Student: The target is a bacterial methylase involved in ubiquinone/menaquinone biosynthesis.

Target sequence: MTDGNPDSTATAHSAHPQDEVAPEYDDTAIRFLEALWGEGFLSPGGPDEVRRVVADLDFSGKRVLDLGCGSGGITLFLAREYELAEIVGFDVEQPVVDLATERAAQQGLADRARFVRGAPGPLPFPAESFDIVFSKDALVHVADKEALFADIHRVLRPAGLFAASDWLTSHDGEPSEAMRVYLEAEGLSFGMASASRYEGAMKQAGFVNVRTVNRNAWYRGVAQLELERLKGPLYQPVAEAVGSDYVDKNITTWSAMQVVLDSGEHCPTHVFGMKP

Starting minibinder: GRDSRDSRDADEEVQEFLGELLSRGRILLEFLRENGQTEAYERIQPLYDRARALQETDAPEVIKLFIEIGKVFLELVPDPALRREFRERLRRS

Here is the predicted structure of the unmutated complex.
């Protein structure tokens, strides 16, 4: 769990400010195989993608918010990897916050990493509480990007930094039919927003140095290779081992994802800004 | 089609995949021994040994054995810190 980022697969484990339950991975043996294969056979990204998102940040002595922390995997990774002063993980789902808190204690990190549950809506933190706000794969669930970034701006200190990776789309119009097929296959209940919408909302909130980096090409390449493996010679032995219904469902979901990655409509994206 | 693969290429791809599973299974056994996870080690070792013996003859059974290895690991090594250390060990390998 903590090495692989389940939220970077086509199935989100993310905070839902309006939804109280994150999607669950329910096959522990398959999750183990994904972890055993490094980058996750069915889960591209993970700690290396997190390192890429935060590569230019200086965590030394900083107070950090991990917005939409889930069960704390990335939160605790950051706390171990960097010499930050404190990291606070925020999520709307009590069960994941409880698990994250237990994990921090088990890892000896409770002095530096704490977890806060809050209702959807305004963040329960005073203005200028954090030097850095980080988020991965969680902001996609918040429809009102303008309110969201105004609140992130509020809780950042002057010269504070925002860095995130999230699921974006190439446009803010009606999703294509292919995108609707993909969203349904993933069980996602609403469409994604564009980089222009994120950048506009951030600039409206007062962020400067606003920048997005489209990761479509990287994700497309990794996903294509994994899909080809499942549809090719590995299909028969894997289907015999785990059941053809399971493999066929994954091929269907990944095929739908590949179509929208190939068209450029699905845009995993890194997002950055600074509060002056 | 023009770029159809023959059965030799398919067999090589399957064997490369199984070889990767077996390499990582060996790393898991070393990790369990080094970290005093005796019960998990004793349960997993025979599954791994059987998977290795079947590598050339029964790819589905090798995969099933690795699924079983994963279930045993997750059941008997519940400590998230140890699980994370194992994942980091795999990344370095």
């Amino acid at each position: 769990m903590t090495d692989g980022n389940p939220d970077s697969t086509a199935t989100a484990h993310s905070a839902h400010p309006q939804d109280e339950v994150a999607p669950e991975y329910d096959d522990t043996a398959i999750r183990f195989l994904e972890a055993l294969w490094g980058e996750g056979f069915l889960s591209p990204g993970g700690p290396d993608e997190v390192r890429r998102v935060v590569a230019d940040l200086d965590f030394s002595g900083k107070r950090v918010l991990d917005l939409g922390c889930g069960s704390g995997g990335i939160t605790l990774f950051l706390a171990r990897e960097y010499e930050l002063a404190e990291i606070v993980g925020f999520d709307v789902e009590q069960p994941v916050v409880d698990l994250a808190t237990e994990r921090a204690a088990q890892q000896g990190l409770a002095d530096r990493a704490r977890f806060v549950r809050g209702a959807p809506g305004p963040l329960p933190f005073p203005a200028e509480s954090f030097d850095i706000v980080f988020s991965k794969d969680a902001l996609v669930h918040v429809a009102d990007k303008e309110a969201l970034f105004a609140d992130i701006h509020r809780v950042l200190r002057p010269a504070g930094l925002f860095a995130a990776s999230d699921w974006l789309t190439s446009h803010d119009g009606e999703p294509s039919e292919a995108m609707r097929v993909y969203l349904e296959a993933e069980g996602l209940s609403f469409g994604m927003a564009s980089a222009s919408r994120y950048e506009g909302a951030m600039k409206q909130a007062g962020f400067v140095n606003v920048r997005t980096v489209n990761r479509n090409a990287w994700y497309r390449g990794v996903a294509q290779l994994e899909l080809e493996r499942l549809k090719g010679p590995l299909y028969q032995p894997v289907a015999e081992a785990v059941g053809s219904d399971y493999v066929d469902k994954n091929i269907t979901t990944w095929s739908a994802m590949q179509v929208v990655l190939d068209s450029g409509e699905h845009c995993p994206t890194h997002v950055f800004g600074m509060k002056p | 089609g023009r770029d159809s693969r023959d059965s030799r290429d398919a067999d090589e791809e399957v064997q490369e995949f199984l070889g990767e599973l077996l390499s990582r299974g060996r790393i898991l056994l070393e990790f369990l021994r080094e970290n005093g996870q005796t019960e998990a080690y004793e349960r997993i070792q025979p599954l791994y040994d059987r998977a290795r013996a079947l590598q050339e003859t029964d790819a589905p059974e090798v995969i099933k054995l690795f699924i079983e290895i994963g279930k045993v690991f997750l059941e008997l090594v519940p400590d998230p810190a140890l699980r994370r250390e194992f994942r980091e060990r795999l990344r370095r390998s």

Tutor: All structures and binding effects here are computed predictions rather than measurements.

Student: If we introduce F86V and R87E into the binder's fourth helix, should we expect an improvement?

Tutor: The starting design has no reliable pose, so neither old residue has contacts to describe. No, expect no meaningful change. Val86 finds no steady partner and Glu87 only grazes the target's Pro47, which suggests that neither adds much grip. The starting design remains the current lead.

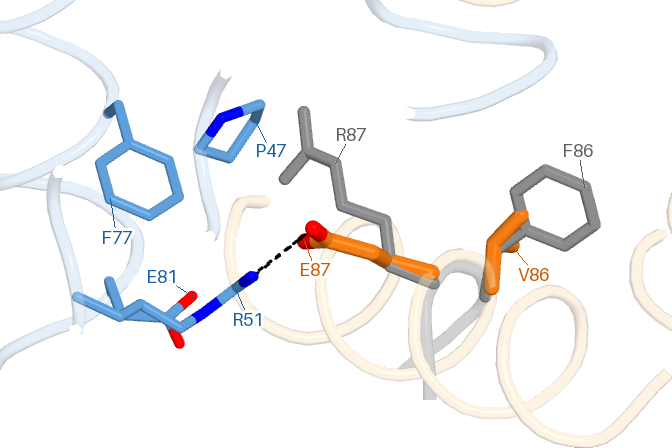
F86V and R87E near target Pro47, Arg51, Phe77 and Glu81, with the old binder overlaid on the new pose, old side chains gray, new ones orange and target residues blue. In every panel, a dashed line is a polar contact in that particular model; the description keeps to bonds found in a majority of the models.

Student: Would K64M in helix 3 and P80Y in helix 4 change how it binds?

Tutor: Again, the old residues cannot be placed against the target. Yes, it is predicted to bind more weakly. This variant also lacks a dependable pose, so contacts cannot explain the decline.

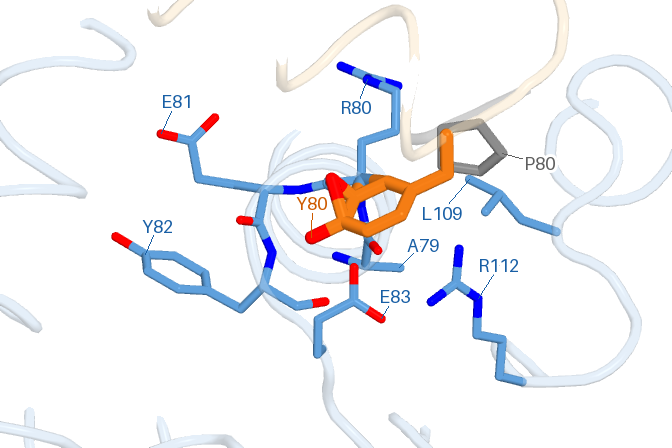
P80Y near target Arg80, Glu81 and Tyr82, with the old binder overlaid on the new pose.

Student: Would a variant with I67D in helix 3 and F86L in helix 4 bind less well?

Tutor: Neither old residue has an established partner. Yes, less well, by prediction. The pose stays uncertain. Replacing a hydrophobic side chain with aspartate could be costly if the site is buried, but that effect cannot be separated from F86L.

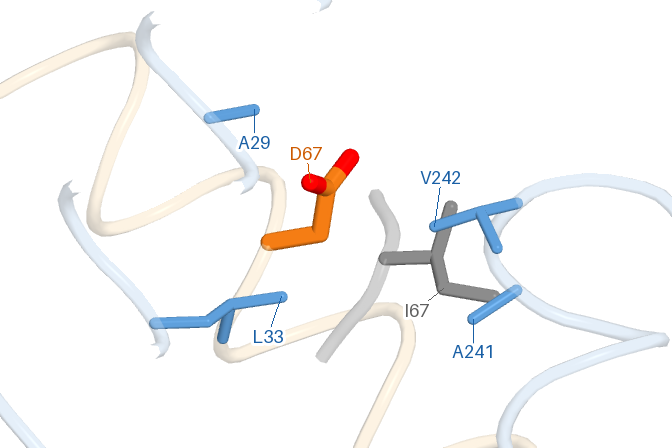
I67D with target Ala29, Leu33, Ala241 and Val242.

Student: Do E13I in helix 1 and R91Y in helix 4 render the binder less effective?

Tutor: Glu13 and Arg91 likewise have no trustworthy contacts. No, it is predicted to be more effective, and it becomes the current lead. A pose emerges in which Ile13 rests against target Pro233 and Tyr91 brushes target Asp48. Isoleucine plausibly suits the nonpolar proline ring better than glutamate does, though either mutation may contribute.

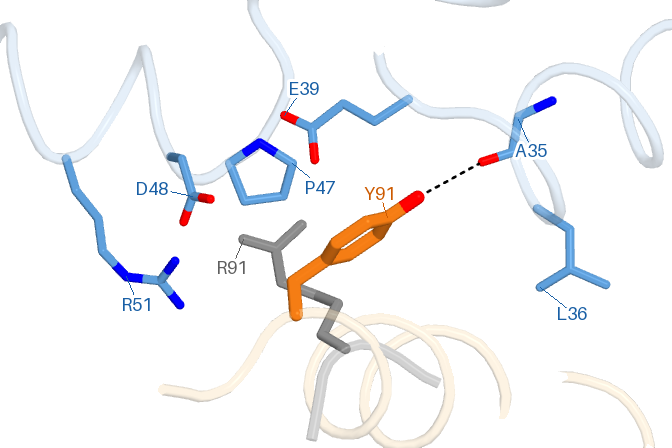
R91Y with target Pro47, Asp48 and Arg51.

Student: If we add F66Y in helix 3 and R84A in helix 4, should we expect the binder to improve?

Tutor: Phe66 lies against target Trp37, while Arg84 sits near the target's Arg103, another positive charge. Yes, improvement is expected, and both mutations carry forward. The binder shifts, bringing Tyr66 against target Leu33 and Leu36, with Ala84 just reaching Arg103. Relief of charge repulsion and the new packing are both plausible causes.

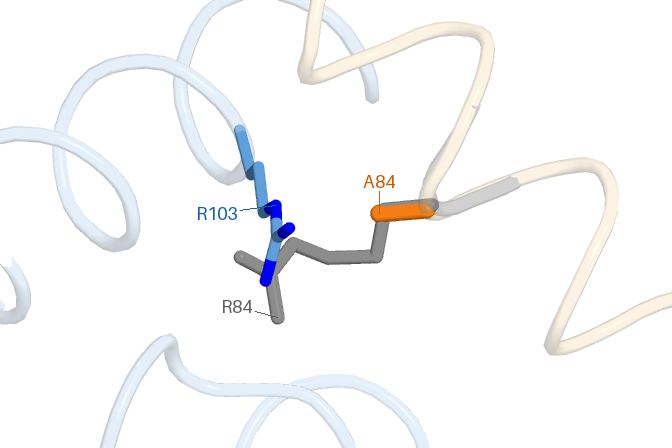
R84A beside target Arg103, with the old binder overlaid on the new pose.

Student: Would P60V and L90I leave it binding any differently from the current lead?

Tutor: Pro60, in helix 3, contacts target Pro237 and Glu240, and Leu90, in helix 4, contacts target Leu36. No, predicted binding is essentially the same, so neither is kept. In a shifted pose, Val60 adds target Ala241 while Ile90 loses steady contact. Binder Ile13 also gains target Leu234, and binder Ile67 gains target Ala241 and Val242. The gains and the loss may offset each other.

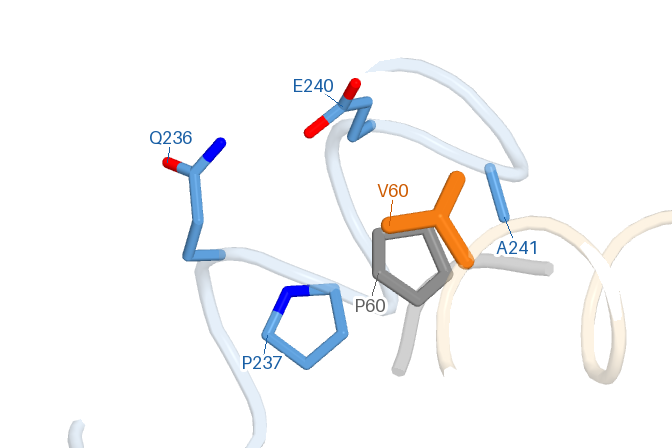
P60V with target Pro237, Glu240 and Ala241.

Student: Would a variant with R5M and D6M, in the binder's opening loop, bind less well?

Tutor: Arg5 leans on target Leu225, and Asp6 skims target Leu225 and Arg229. No, it should bind about as well in the model, and the current lead stays. Neither methionine holds a contact, suggesting that these loop positions contribute little.

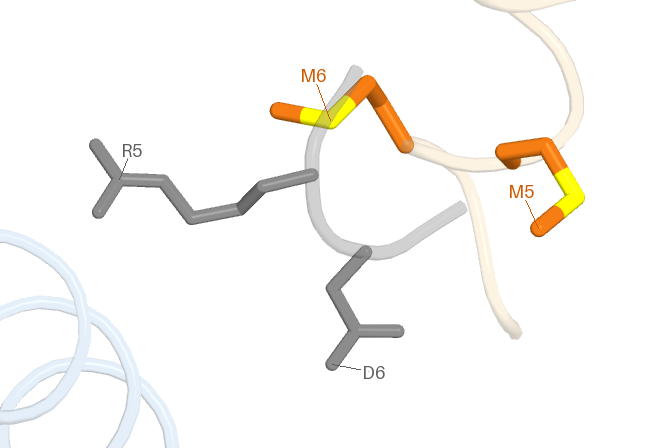
R5M and D6M, with the old binder overlaid on the new pose and no target residue close enough to draw.

Student: Does pairing D6M with I63L make the binder less effective?

Tutor: Asp6 has only those light contacts, but Ile63, in helix 3, nestles against target Pro237, Val238 and Ala241. Yes, it is predicted to be less effective. Met6 has no steady partner, and Leu63 keeps the same neighbors, so the contacts offer no clear explanation. Since D6M is tolerated alongside R5M, I suspect this patch prefers isoleucine's shape.

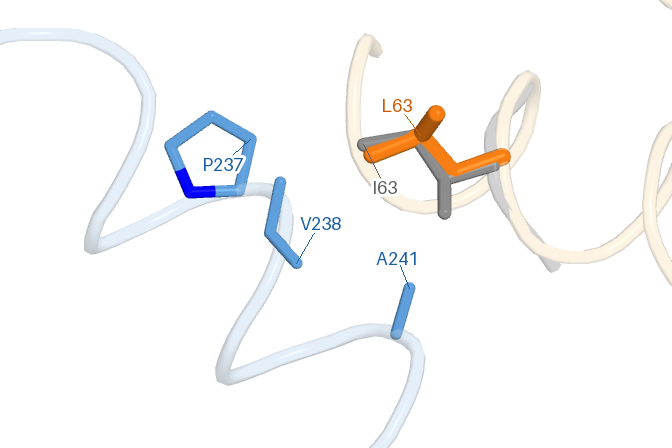
I63L with target Pro237, Val238 and Ala241.

Student: If we introduce I13W and R24I, both in helix 1, should we expect an improvement?

Tutor: Ile13 touches target Arg229 and Pro233. Arg24 lies along target Leu36 and Trp37 and hydrogen-bonds to their backbone. No, expect a large decline, with no reliable pose remaining. Tryptophan may be too bulky here, and isoleucine's side chain cannot make arginine's hydrogen bonds. Either could be responsible.

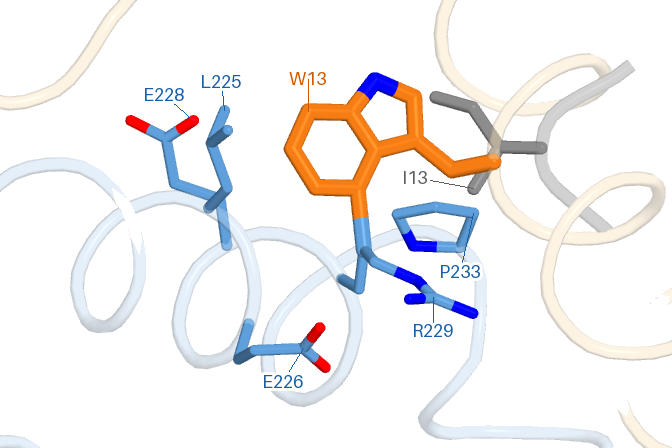
I13W with target Leu225, Arg229 and Pro233.

Student: Would V14F and F17L, in the same helix, make a difference to binding?

Tutor: Val14 meets target Pro233, and Phe17 sits against target Trp37, Phe41 and Leu234. Yes, predicted binding is far weaker, and the binder can no longer be placed with confidence. Both positions stay hydrophobic, so shape is the likely issue: Phe14 may crowd the proline, or Leu17 may underfill the aromatic patch.

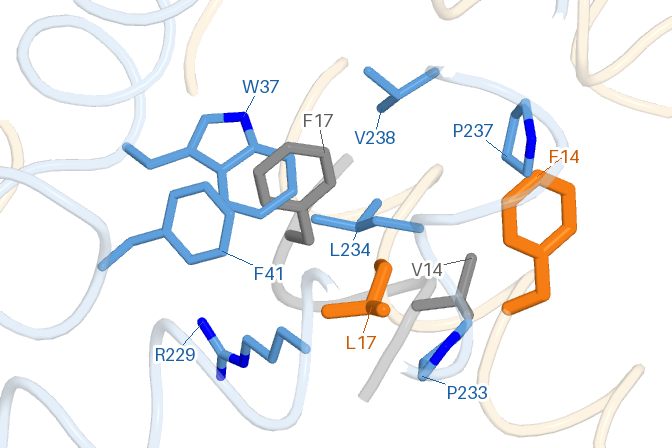
V14F and F17L with target Trp37, Phe41, Pro233 and Leu234.

Student: Would the variant with E20I and E88K bind less well than the current lead?

Tutor: Glu20, in helix 1, forms a salt bridge with target Arg229, as Glu88, in helix 4, does with target Arg80. Yes, it is expected to bind less well. Neither replacement keeps a steady contact. The pose moves, putting binder Arg8 near target Arg229 and parting binder Ala10 from target Pro233. Poorer charge matching is a reasonable explanation.

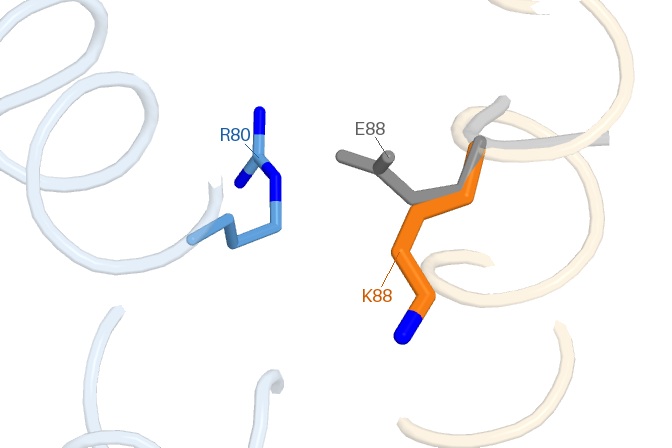
E88K near target Arg80, with the old binder overlaid on the new pose.

Student: Do P60N and R87Y render the binder less effective?

Tutor: Pro60 rests on target Pro237 and Glu240, while Arg87 lies near the like-charged target Arg103. Yes, far less effective in the prediction, with no dependable pose. Removing a repulsion is apparently not enough. Polar asparagine may suit position 60 less than proline or valine does, or tyrosine may fit poorly at 87.

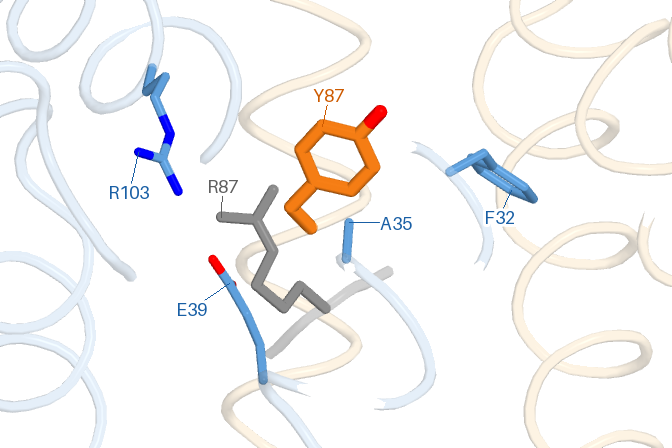
R87Y with target Phe32, Ala35, Glu39 and Arg103.

Student: If we introduce I67H and Y91H, should we expect the binder to improve?

Tutor: Ile67 contacts target Ala29 and Leu33, and Tyr91 now lies against target Pro47. No, expect a decline. His67 keeps the same partners, but His91 only grazes Pro47, and binder Arg24 loses its hydrogen bond to the backbone of target Leu36. Histidine may be too polar for one or both of these nonpolar spots.

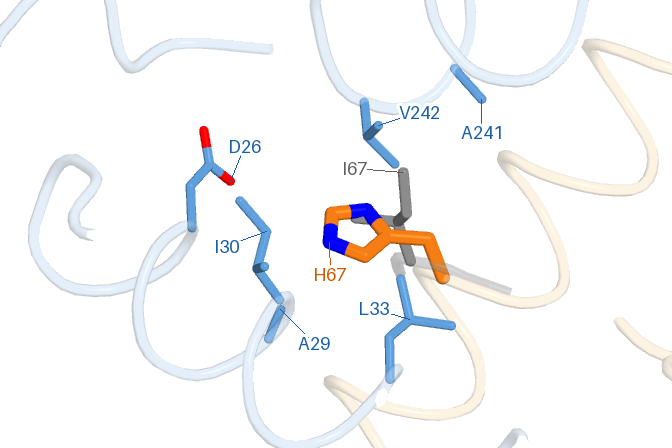
I67H with target Ala29, Leu33, Ala241 and Val242.

Student: Would F17V and F73L leave it binding any differently?

Tutor: Phe17 contacts target Trp37, Phe41 and Leu234, and Phe73, in helix 3, meets target Phe32. Yes, it is predicted to bind more weakly. Val17 no longer reaches Trp37, while Leu73 keeps Phe32 and adds target Leu36. As the pose shifts, binder Arg83 gains Phe32, but binder Tyr66 leaves target Leu33 and Leu36. Both trials that shrink Phe17 fare worse, hinting that its ring matters, though neither isolates it.

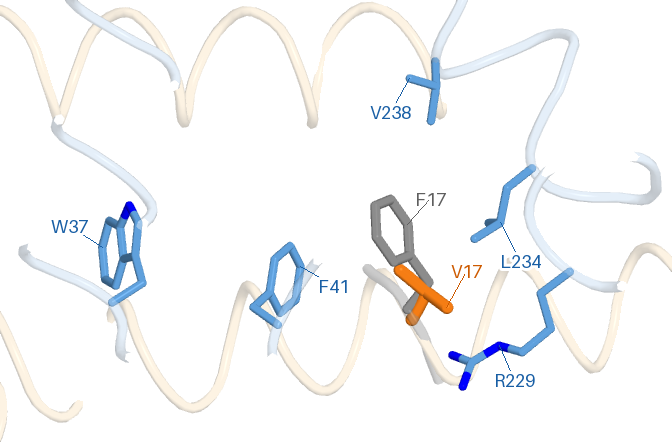
F17V with target Trp37, Phe41 and Leu234.

Student: Would a variant with I13E and E16A in helix 1 bind less well?

Tutor: Ile13 sits against target Arg229 and Pro233, whereas Glu16 has no steady partner. Yes, far less well, the model predicts, and the pose becomes uncertain. Restoring the original glutamate probably removes useful nonpolar packing, despite the nearby arginine, although E16A could also play a part.

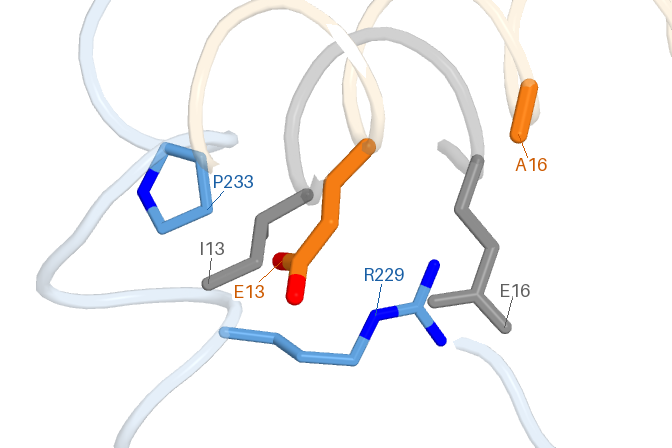
I13E and E16A with target Arg229 and Pro233.

Student: Do I67V, R87L and L90K together make the binder less effective?

Tutor: Ile67 touches target Ala29 and Leu33, Arg87 is close to target Arg103, and Leu90 touches target Leu36. No, it is predicted to be far more effective, and it becomes the current lead. Val67 keeps its partners, Leu87 settles against target Phe32, and Lys90 brushes target Ser43 and Pro47. Binder Ile13, Tyr66 and Ala81 gain target Leu234, Phe32 and Glu102, respectively, while binder Glu88 loses its salt bridge to target Arg80. Trading repulsion for hydrophobic contact at 87 is an attractive explanation, with leucine perhaps fitting where tyrosine cannot, but no single mutation can take the credit.

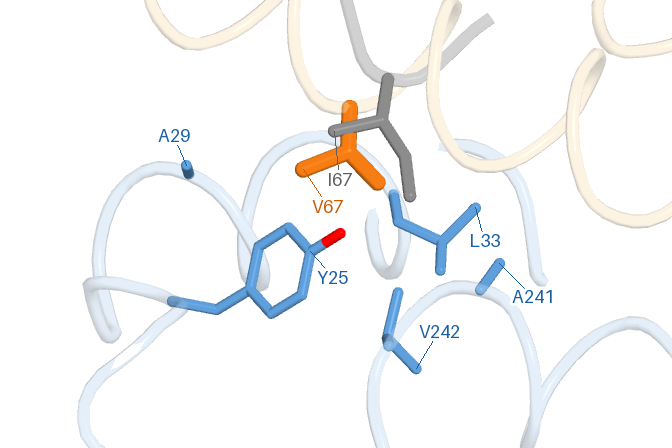
I67V with target Tyr25, Ala29 and Leu33.

Student: If we introduce A10D and E88D, should we expect an improvement?

Tutor: Ala10, in helix 1, touches target Pro233. Glu88 now hydrogen-bonds to target Ser71 and forms a salt bridge with target Arg103. No, expect no meaningful change, so neither is kept. Asp10 still meets Pro233, and Asp88 retains the bridge without the Ser71 bond. Binder Glu85 loses its own bridge to Arg103 and its hydrogen bond to target Gln107. Keeping an acid beside Arg103 may be sufficient.

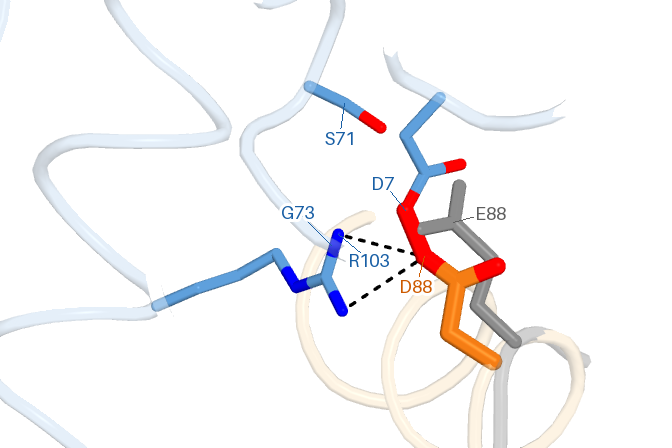
E88D with target Ser71, Gly73 and Arg103.

Student: Which design is best overall?

Tutor: The one carrying E13I, F66Y, I67V, R84A, R87L, L90K and R91Y. It has a confidently modelled interface and is predicted to bind far better than the starting design.

Its sequence is: GRDSRDSRDADEIVQEFLGELLSRGRILLEFLRENGQTEAYERIQPLYDRARALQETDAPEVIKLYVEIGKVFLELVPDPALRAEFLERKYRS

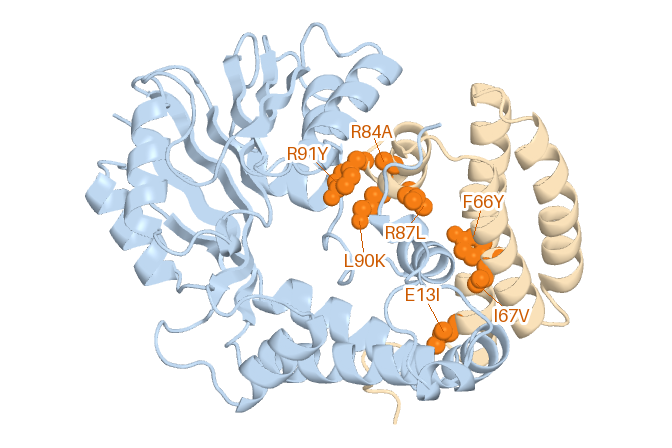
The final complex, with the target pale blue, the binder pale orange and side chains that differ from the start as orange spheres.

Student: So what does this target want from a binder?

Tutor: The predictions favor closely fitted hydrophobic side chains across helices 1, 3 and 4, although mutations tried together leave individual roles uncertain. In helix 1, binder Ile13 and Val14 cover target Pro233, and aromatic Phe17 meets target Trp37 and Leu234. In helix 3, binder Ile63 fits against target Pro237, Val238 and Ala241, while aromatic Tyr66 and Phe73 and compact Val67 cover the target helix bearing Ala29, Phe32, Leu33 and Leu36.

In helix 4, they favor leucine at 87 against target Phe32, and tyrosine at 91 against target Pro47, Ile74 and Phe77. Near target Arg103, they favor a small neutral residue at binder position 84 and an acid at 88.

The predictions argue against positive charges facing the target's Arg103 or Arg229, charged or very bulky residues at binder position 13, smaller residues at 17, and polar ones at 67. Even a swap between hydrophobic residues can lower predicted binding, so shape appears to matter along with chemistry.